Q: The target is the bacterial ribonuclease P protein component: MFPMVHRLRHEKDVARVLKSKKGAFDSACGIKMTPNGLAISRFSVVVGKKVSKSAVVRNRIRRQYREIIRLRIPLLSTGYDVLFLTAKPALTLDYAQKEAGLLRTLRKAGLLTASHSANPALPKNPVV

The starting antibody Fv is: VH: QITLKESGPTLVKPTQTLTLTCTFSGFSLSTPGVGVSWIRQPPGKALEWLASIYWNDHKHNNPSLKSRLTVTKDTSKNQVVLTMTNMDPVDTATYYCARGGQSLYRVWPADVWGQGTLVTVSS VL: DIQMTQSPSSLSTSVGDRVTITCRASQGVYNLLAWYQQKPGKAPKLLIYAASSLQSGVASRFSGSGSGTDFTFTISSLQPEDVATYFCQQLYSYPLTFGQGTKLEIK

Here is the predicted structure of the unmutated complex.
């Protein structure tokens, strides 16, 4: 589960991100994003019924992507509202495949830089 | 040891453009997460955040001054430059540059400050 | 814009006393708040970040608490060198606004 401060929750904010042209395409889980005027980023993972009619399956996919993102929040660019938009190909991916694909897509979107690795020991202040 | 120093004119006439340079040492803007902010303080008054620029060239300007402010960096020279157009006597203040950062999904507060430079805007 | 309102505007107290300064945000800022000390003629110095975390090299008599809109900065036992103006700053929403300051003096 994302920390409360990083949850993109309100319909108005979600709608604003859906209208954005900024992001990165991916067949399983694409990204849309827009500047939010905040000094933090907020995230939401969307798994619609067209991905699966089973709520159990949708919830599993949603939890998997949220966990991948949660472990990377310390490395992500700040100041964006971000939607992760899943599609049917996500059904056929295991966790490791979802992770690899999402990391590539985060880099394409400019949210995750090549200089931040999967295992950085970041200080509380990045300059310390 | 980390230091920052503000340089530029100390007296500016109304309508002129102010250009201030922050020269720093002991850290680099090529380092992921690192940023530099400009903050000003009119004599005897509160601090006002002006702008921030980060290692990845993300920039943020105070909306109240947005059209007047430009912030740029030259990573190889360890410099950040603030340009502020159409100066007015109300812009008289001490101008600081300070190191900060952005990591752990948030902006970090300024942990090292320059000594500041007083800029007086007067006819 | 998020306004940061400090109380009191000035404070005069004795060496050894407990000092409490409050900062109120016009909107919730979670724990994204810092406290600075500014001595006359000097640049500000960061004391507290993330509402309650003590910056490296800062004396343990300084502390902070709170979240959301209401924050408290405390000096447990005032020392002569603590004469300064204290500012809070929110780091949640641009512009990254400061409080108006609290001037602390010794009787």
């Amino acid at each position: 589960m994302f920390p409360m401060v990083h949850r993109l929750r309100h319909e108005k904010d979600v709608a604003r991100v859906l209208k954005s042209k900024k992001g990165a395409f991916d067949s399983a889980c694409g990204i849309k994003m827009t500047p939010n005027g905040l000094a933090i980023s907020r995230f939401s993972v969307v798994v619609g019924k067209k991905v699966s009619k089973s709520a159990v399956v949708r919830n599993r996919i949603r939890r998997q992507y949220r966990e991948i993102i949660r472990l990377r929040i310390p490395l992500l660019s700040t100041g964006y509202d971000v939607l992760f938009l899943t599609a049917k190909p996500a059904l056929t991916l295991d966790y490791a495949q979802k992770e690899a694909g999402l990391l590539r897509t985060l880099r394409k979107a400019g949210l995750l830089t090549a200089s931040h690795s999967a295992n950085p020991a970041l200080p509380k202040n990045p300059v310390v | 040891q980390i230091t920052l120093k503000e340089s530029g004119p100390t007296l500016v006439k109304p309508t002129q453009t102010l250009t201030l340079t922050c020269t720093f040492s002991g850290f680099s803007l090529s380092t992921p997460g690192v940023g530099v902010s400009w903050i000003r303080q009119p004599p005897g008054k509160a601090l006002e955040w002006l702008a921030s620029i980060y290692w990845n060239d993300h920039k943020h300007n105070n909306p109240s001054l947005k059209s007047r402010l430009t912030v740029t960096k030259d990573t190889s020279k360890n410099q950040v430059v603030l340009t502020m157009t159409n100066m007015d006597p109300v812009d008289t203040a001490t101008y600081y540059c300070a190191r900060g950062g952005q990591s752990l999904y948030r902006v970090w507060p300024a942990d090292v400050w320059g000594q500041g430079t007083l800029v007086t805007v007067s006819s | 814009d998020i306004q940061m309102t400090q109380s009191p505007s000035s404070l005069s107290t004795s060496v050894g006393d407990r000092v409490t300064i409050t900062c109120r945000a016009s909107q919730g800022v979670y724990n994204l708040l810092a406290w600075y000390q500014q001595k006359p003629g000097k640049a500000p110095k960061l004391l507290i970040y993330a509402a309650s975390s003590l910056q490296s090299g800062v004396a343990s008599r300084f502390s902070g608490s709170g979240s959301g809109t209401d924050f408290t900065f405390t000096i447990s036992s005032l020392q002569p060198e603590d004469v300064a103006t204290y500012f809070c700053q929110q780091l949640y929403s641009y512009p990254l606004t400061f409080g108006q300051g609290t001037k602390l003096e010794i009787k």

A: Every structure and binding effect here is computed, not measured.

Q: Numbering each chain sequentially, take heavy R106->I with light Y92->V. True or false: this variant and the starting design bind about equally?

A: False; it is predicted to bind far worse. Light Y92 lies against target L38 and I40 and shares a backbone hydrogen bond with target A39, while heavy R106 only grazes target A39, I40 and T78. The variant cannot be placed reliably. Valine may cover that greasy patch poorly, but either replacement could be responsible. The start remains the running best.

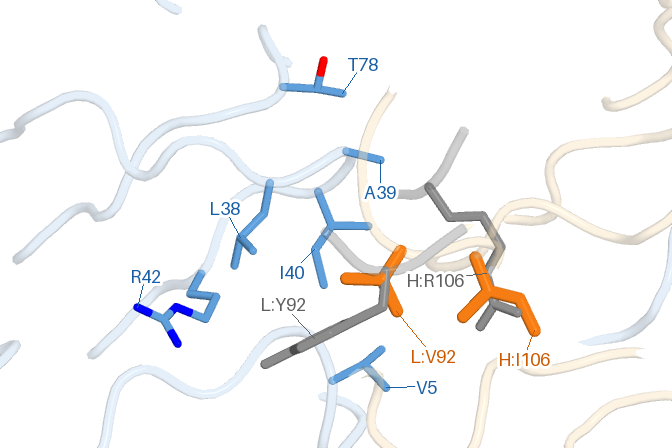
Light Y92->V and heavy R106->I near target L38, A39, I40 and T78, with old side chains gray, new ones orange and target residues blue. The close-ups each come from a single predicted structure, whose polar contacts are dashed; the text follows the consensus of the predictions, so the two can differ.

Q: With heavy Y105->E and light Y30->N, would the binder hold on more firmly?

A: No, far less firmly in the prediction. Heavy Y105 rests against target H6 and I73, and light Y30 against target M4 and V5. No dependable pose emerges afterward. Smaller, polar side chains probably suit these largely nonpolar surfaces badly, so the start stays.

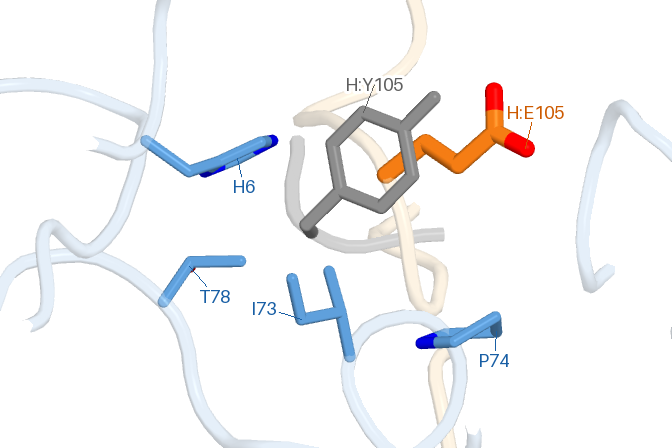
Heavy Y105->E, with the variant laid onto the earlier pose, near target H6, I73, P74 and T78.

Q: What's the binding outcome of heavy W108->L?

A: No meaningful predicted shift. The tryptophan lies along target K124, N125 and P126 and hydrogen-bonds to the backbone of that lysine. Leucine keeps no consistent contact, which suggests those interactions add little. The running best is unchanged.

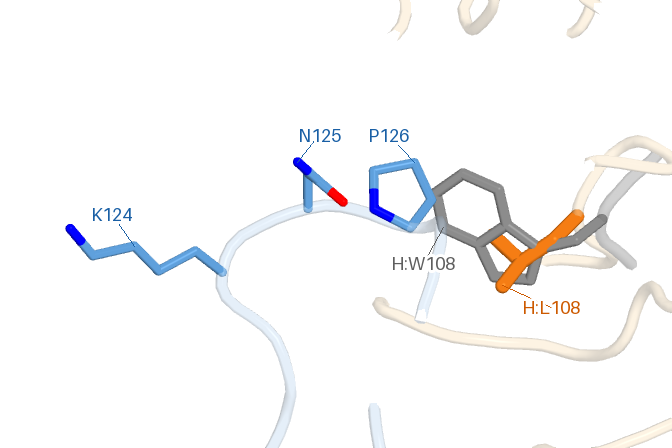
Heavy W108->L near target K124, N125 and P126.

Q: Suppose I introduce light Y30->W. What happens to binding?

A: Predicted binding increases, and this becomes the running best. Both rings sit against target M4 and V5. With the partners unchanged, the likely explanation is that the broader indole covers these hydrophobic side chains more fully.

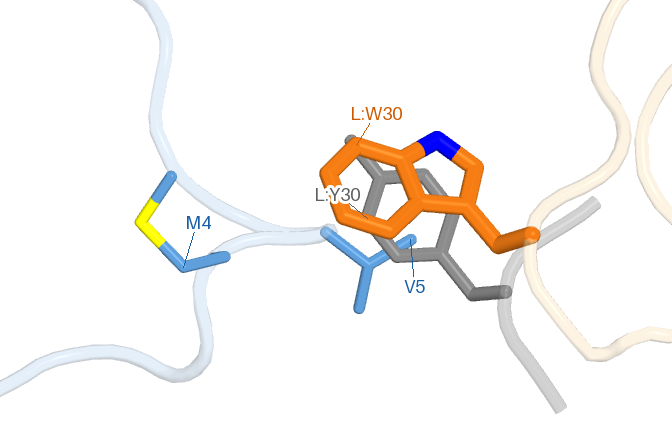
Light Y30->W near target M4 and V5.

Q: Would you keep or drop a variant with heavy S103->T and light W30->S?

A: Drop it; modelled binding suffers badly. Heavy S103 touches target P126, and light W30 covers target M4 and V5. The variant's placement is uncertain. Giving up that cover for a small polar serine is a plausible cause, though threonine's extra methyl could also matter.

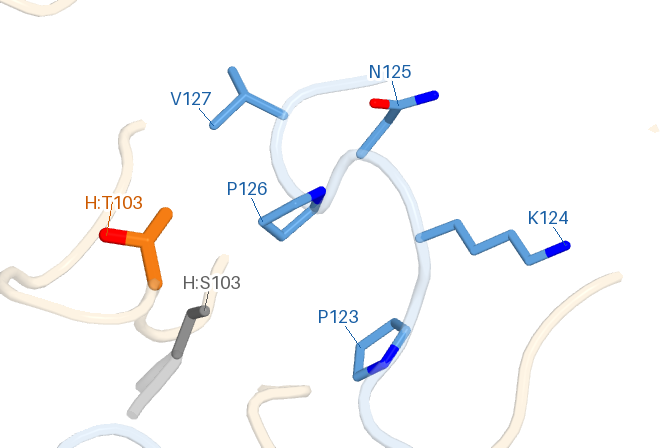
Heavy S103->T near target P123 through V127.

Q: True or false: combining heavy W108->L with light Y94->L leaves binding about equal to the running best?

A: False; it is predicted to bind better, and both replacements carry forward. Light L94 keeps the backbone hydrogen bond to target G37 and the contacts with target L38 and A39, and now also nestles against that glycine. Heavy L108 meets target P126 and V127, where tryptophan spans target K124 to P126.

Elsewhere, heavy W55 reaches target H116, and heavy H58 and H60 gain hydrogen bonds to target T78. The smaller leucines may let the antibody settle differently. The earlier neutral result for heavy W108->L points toward light L94, but that comes from a different background.

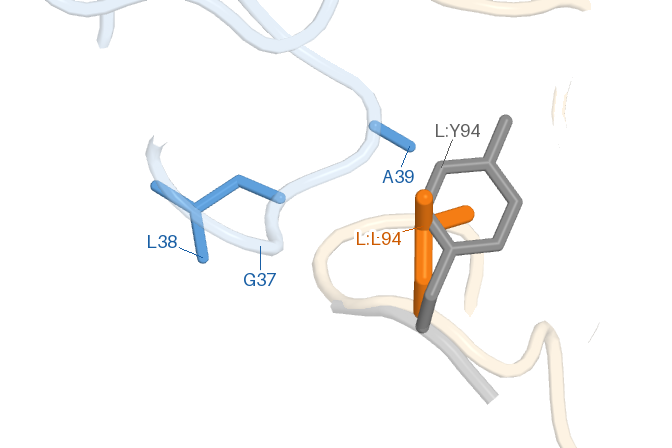
Light Y94->L near target G37, L38 and A39.

Q: Would heavy Q102->M give a firmer hold?

A: No, a much weaker one is predicted, so it is left behind. Both side chains lean on target T78, and light Y92 even gains contact with target V5. The contacts don't explain the loss; perhaps glutamine's amide suits the threonine's polar groups better.

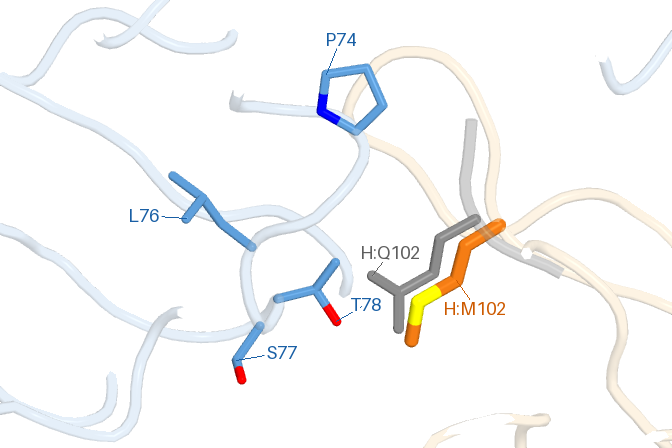
Heavy Q102->M near target P74, L76, S77 and T78.

Q: What comes of light L91->R together with light Y92->V?

A: A large reduction in computed binding, and neither is kept. Light L91 only brushes target A39, while light Y92 covers target L38 and I40. The variant has no trustworthy pose. Losing the ring could hurt, as could placing a bulky charge beside a nonpolar patch.

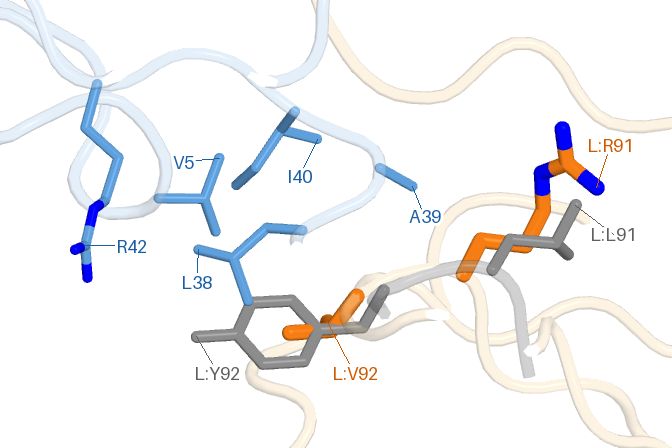
Light L91->R and Y92->V near target L38, A39 and I40.

Q: If I introduce heavy N56->M, what happens to binding?

A: It is expected to stay put, as does the running best. This CDR-H2 asparagine skims target L75, S77 and T113, whereas methionine settles against target L112 and T113. Heavy Q102 gains a hydrogen bond to the target P74 backbone and light Y92 reaches target V5, but light S93 loses its bond to the target G37 backbone. These changes may cancel.

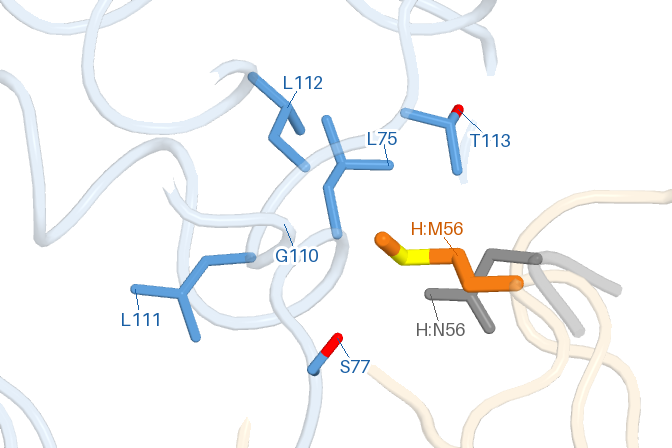
Heavy N56->M near target L75, S77, L112 and T113.

Q: Keep or drop light L32->K with light Y92->T?

A: Drop it; predicted binding falls sharply, with no reliable pose. Light L32 sits at the fringe of target V5 and I40, where lysine would bring charge to hydrophobic neighbors. Threonine also lacks the ring that light Y92 lays over target L38 and I40. Either may contribute.

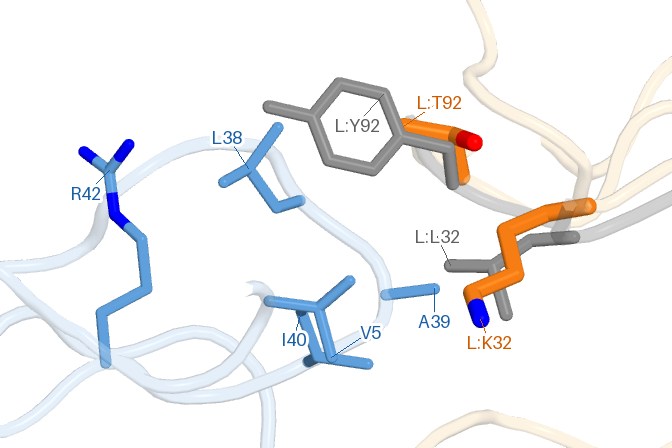
Light L32->K and Y92->T near target V5, L38, A39 and I40.

Q: True or false: light L32->I with light Y92->D binds about as well as the running best?

A: False; it is predicted to bind far worse and is set aside. Its new contacts are uncertain. Isoleucine stays hydrophobic near target V5 and I40, so aspartate facing target L38 and I40 is the likelier culprit. Losing light Y92 is a recurring feature of these large drops, though always alongside another replacement.

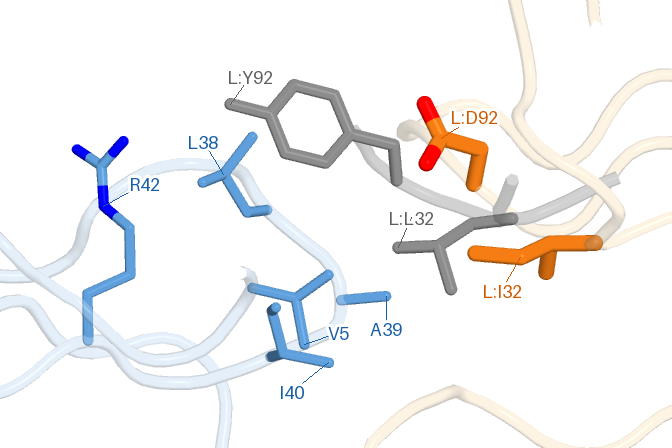
Light L32->I and Y92->D near target V5, L38, A39 and I40.

Q: Would the binder grip more firmly with heavy Q102->R?

A: No, the computed grip is far weaker, so glutamine stays. Arginine retains contact with target T78, reaches target P74 and hydrogen-bonds to its backbone, while light Y92 picks up target V5. These gains don't explain the result. Since methionine also fares badly, the site may prefer a neutral, polar side chain.

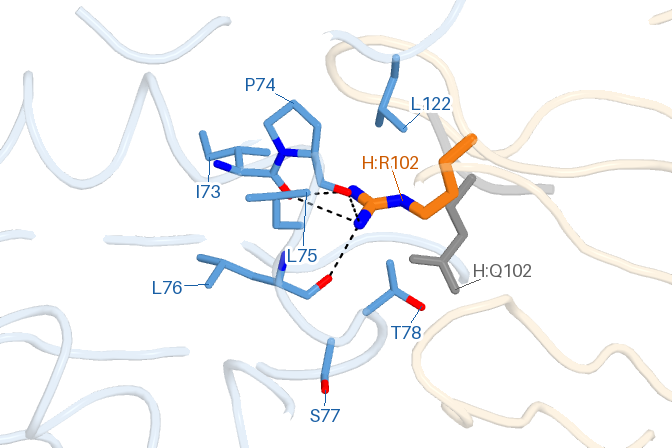
Heavy Q102->R near target I73 through T78 and L122.

Q: What's the outcome of heavy G33->T plus heavy H60->W?

A: A predicted reduction, so neither carries forward. Heavy position 33 trades a faint touch on target P123 for one on target P74. Heavy W60 presses against target A39 and T78 but lacks histidine's hydrogen bond to the latter, and heavy Q102 stops resting on that threonine. Disturbing this polar cluster may cost more than the added surface returns.

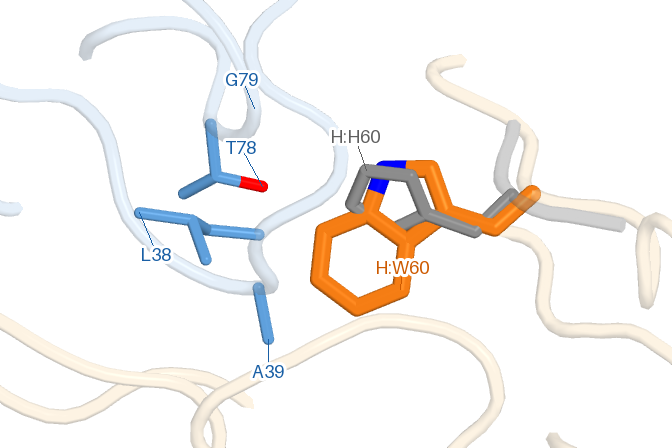
Heavy H60->W near target L38, A39, T78 and G79.

Q: Say I introduce heavy H58->Q and heavy Y105->W. What happens?

A: Modelled binding increases greatly, giving a new running best. Heavy Q58, like the histidine, touches target S77 and hydrogen-bonds to the target T78 backbone. Heavy Y105 rests only on target H6, but tryptophan fits among target F2, H6, F43, I69, R70 and P74. It also forms a backbone-to-backbone hydrogen bond with target S41 and bonds to the target I73 backbone, while heavy L104 regains a backbone bond with target P74. Filling this largely hydrophobic pocket probably drives the gain, although the two replacements are not separated.

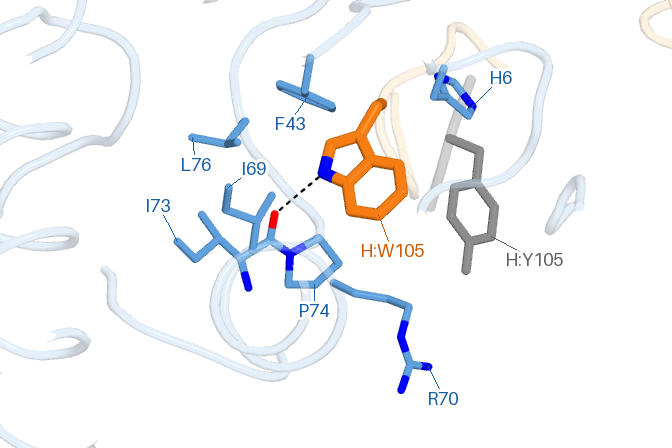
Heavy Y105->W, with the old binder laid onto the new pose, near target H6, F43, I69, R70, I73 and P74.

Q: Would you keep heavy H60->Q or drop it?

A: Either way; predicted binding hardly shifts, and the running best retains histidine. Glutamine makes a hydrogen bond to target T78 too, apparently serving the same role. Heavy Q102 adds a bond to that threonine's backbone without evident benefit.

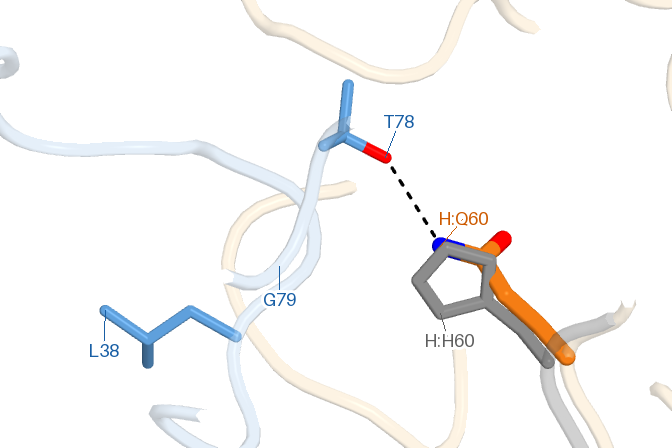
Heavy H60->Q near target L38, T78 and G79.

Q: Which design is best overall?

A: The one carrying heavy H58->Q, Y105->W and W108->L with light Y30->W and Y94->L. It has a confidently modelled interface and is predicted to bind far better than the start: VH: QITLKESGPTLVKPTQTLTLTCTFSGFSLSTPGVGVSWIRQPPGKALEWLASIYWNDQKHNNPSLKSRLTVTKDTSKNQVVLTMTNMDPVDTATYYCARGGQSLWRVLPADVWGQGTLVTVSS VL: DIQMTQSPSSLSTSVGDRVTITCRASQGVWNLLAWYQQKPGKAPKLLIYAASSLQSGVASRFSGSGSGTDFTFTISSLQPEDVATYFCQQLYSLPLTFGQGTKLEIK

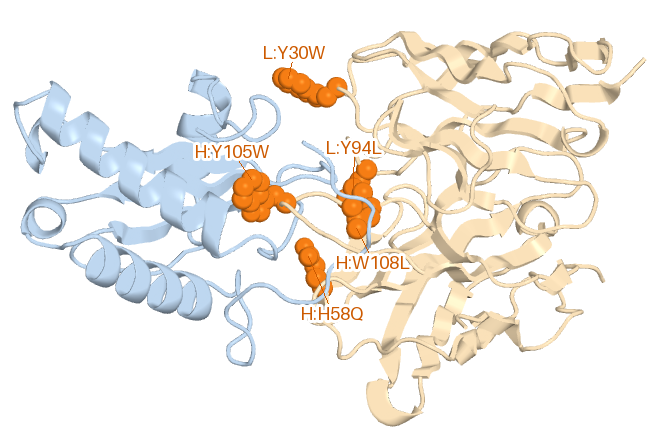
The whole final complex, with the target pale blue, the binder pale orange and side chains that differ from the start as orange spheres.

Q: What does this target want from a binder?

A: The predictions favor large aromatics at three places: heavy W105 in the pocket around target F43 and I69, light W30 over target M4 and V5, and light Y92 across target L38 and I40. Backbone hydrogen bonds support them, linking heavy V107 and light Y92 to target A39, light L94 to target G37, and heavy L104 to target P74.

Around target T78, they favor moderately sized hydrogen-bonding side chains: glutamine at heavy 58 and 102, and histidine or glutamine at heavy 60. Leucine suffices at light 94 and heavy 108, and heavy 56 tolerates methionine.

They disfavor methionine or arginine at heavy 102, even when contacts multiply. On the weaker evidence of paired replacements, they also argue against bulk at heavy 60, positive charge at light 32 or 91, and trading any of the three aromatics for a small or charged side chain.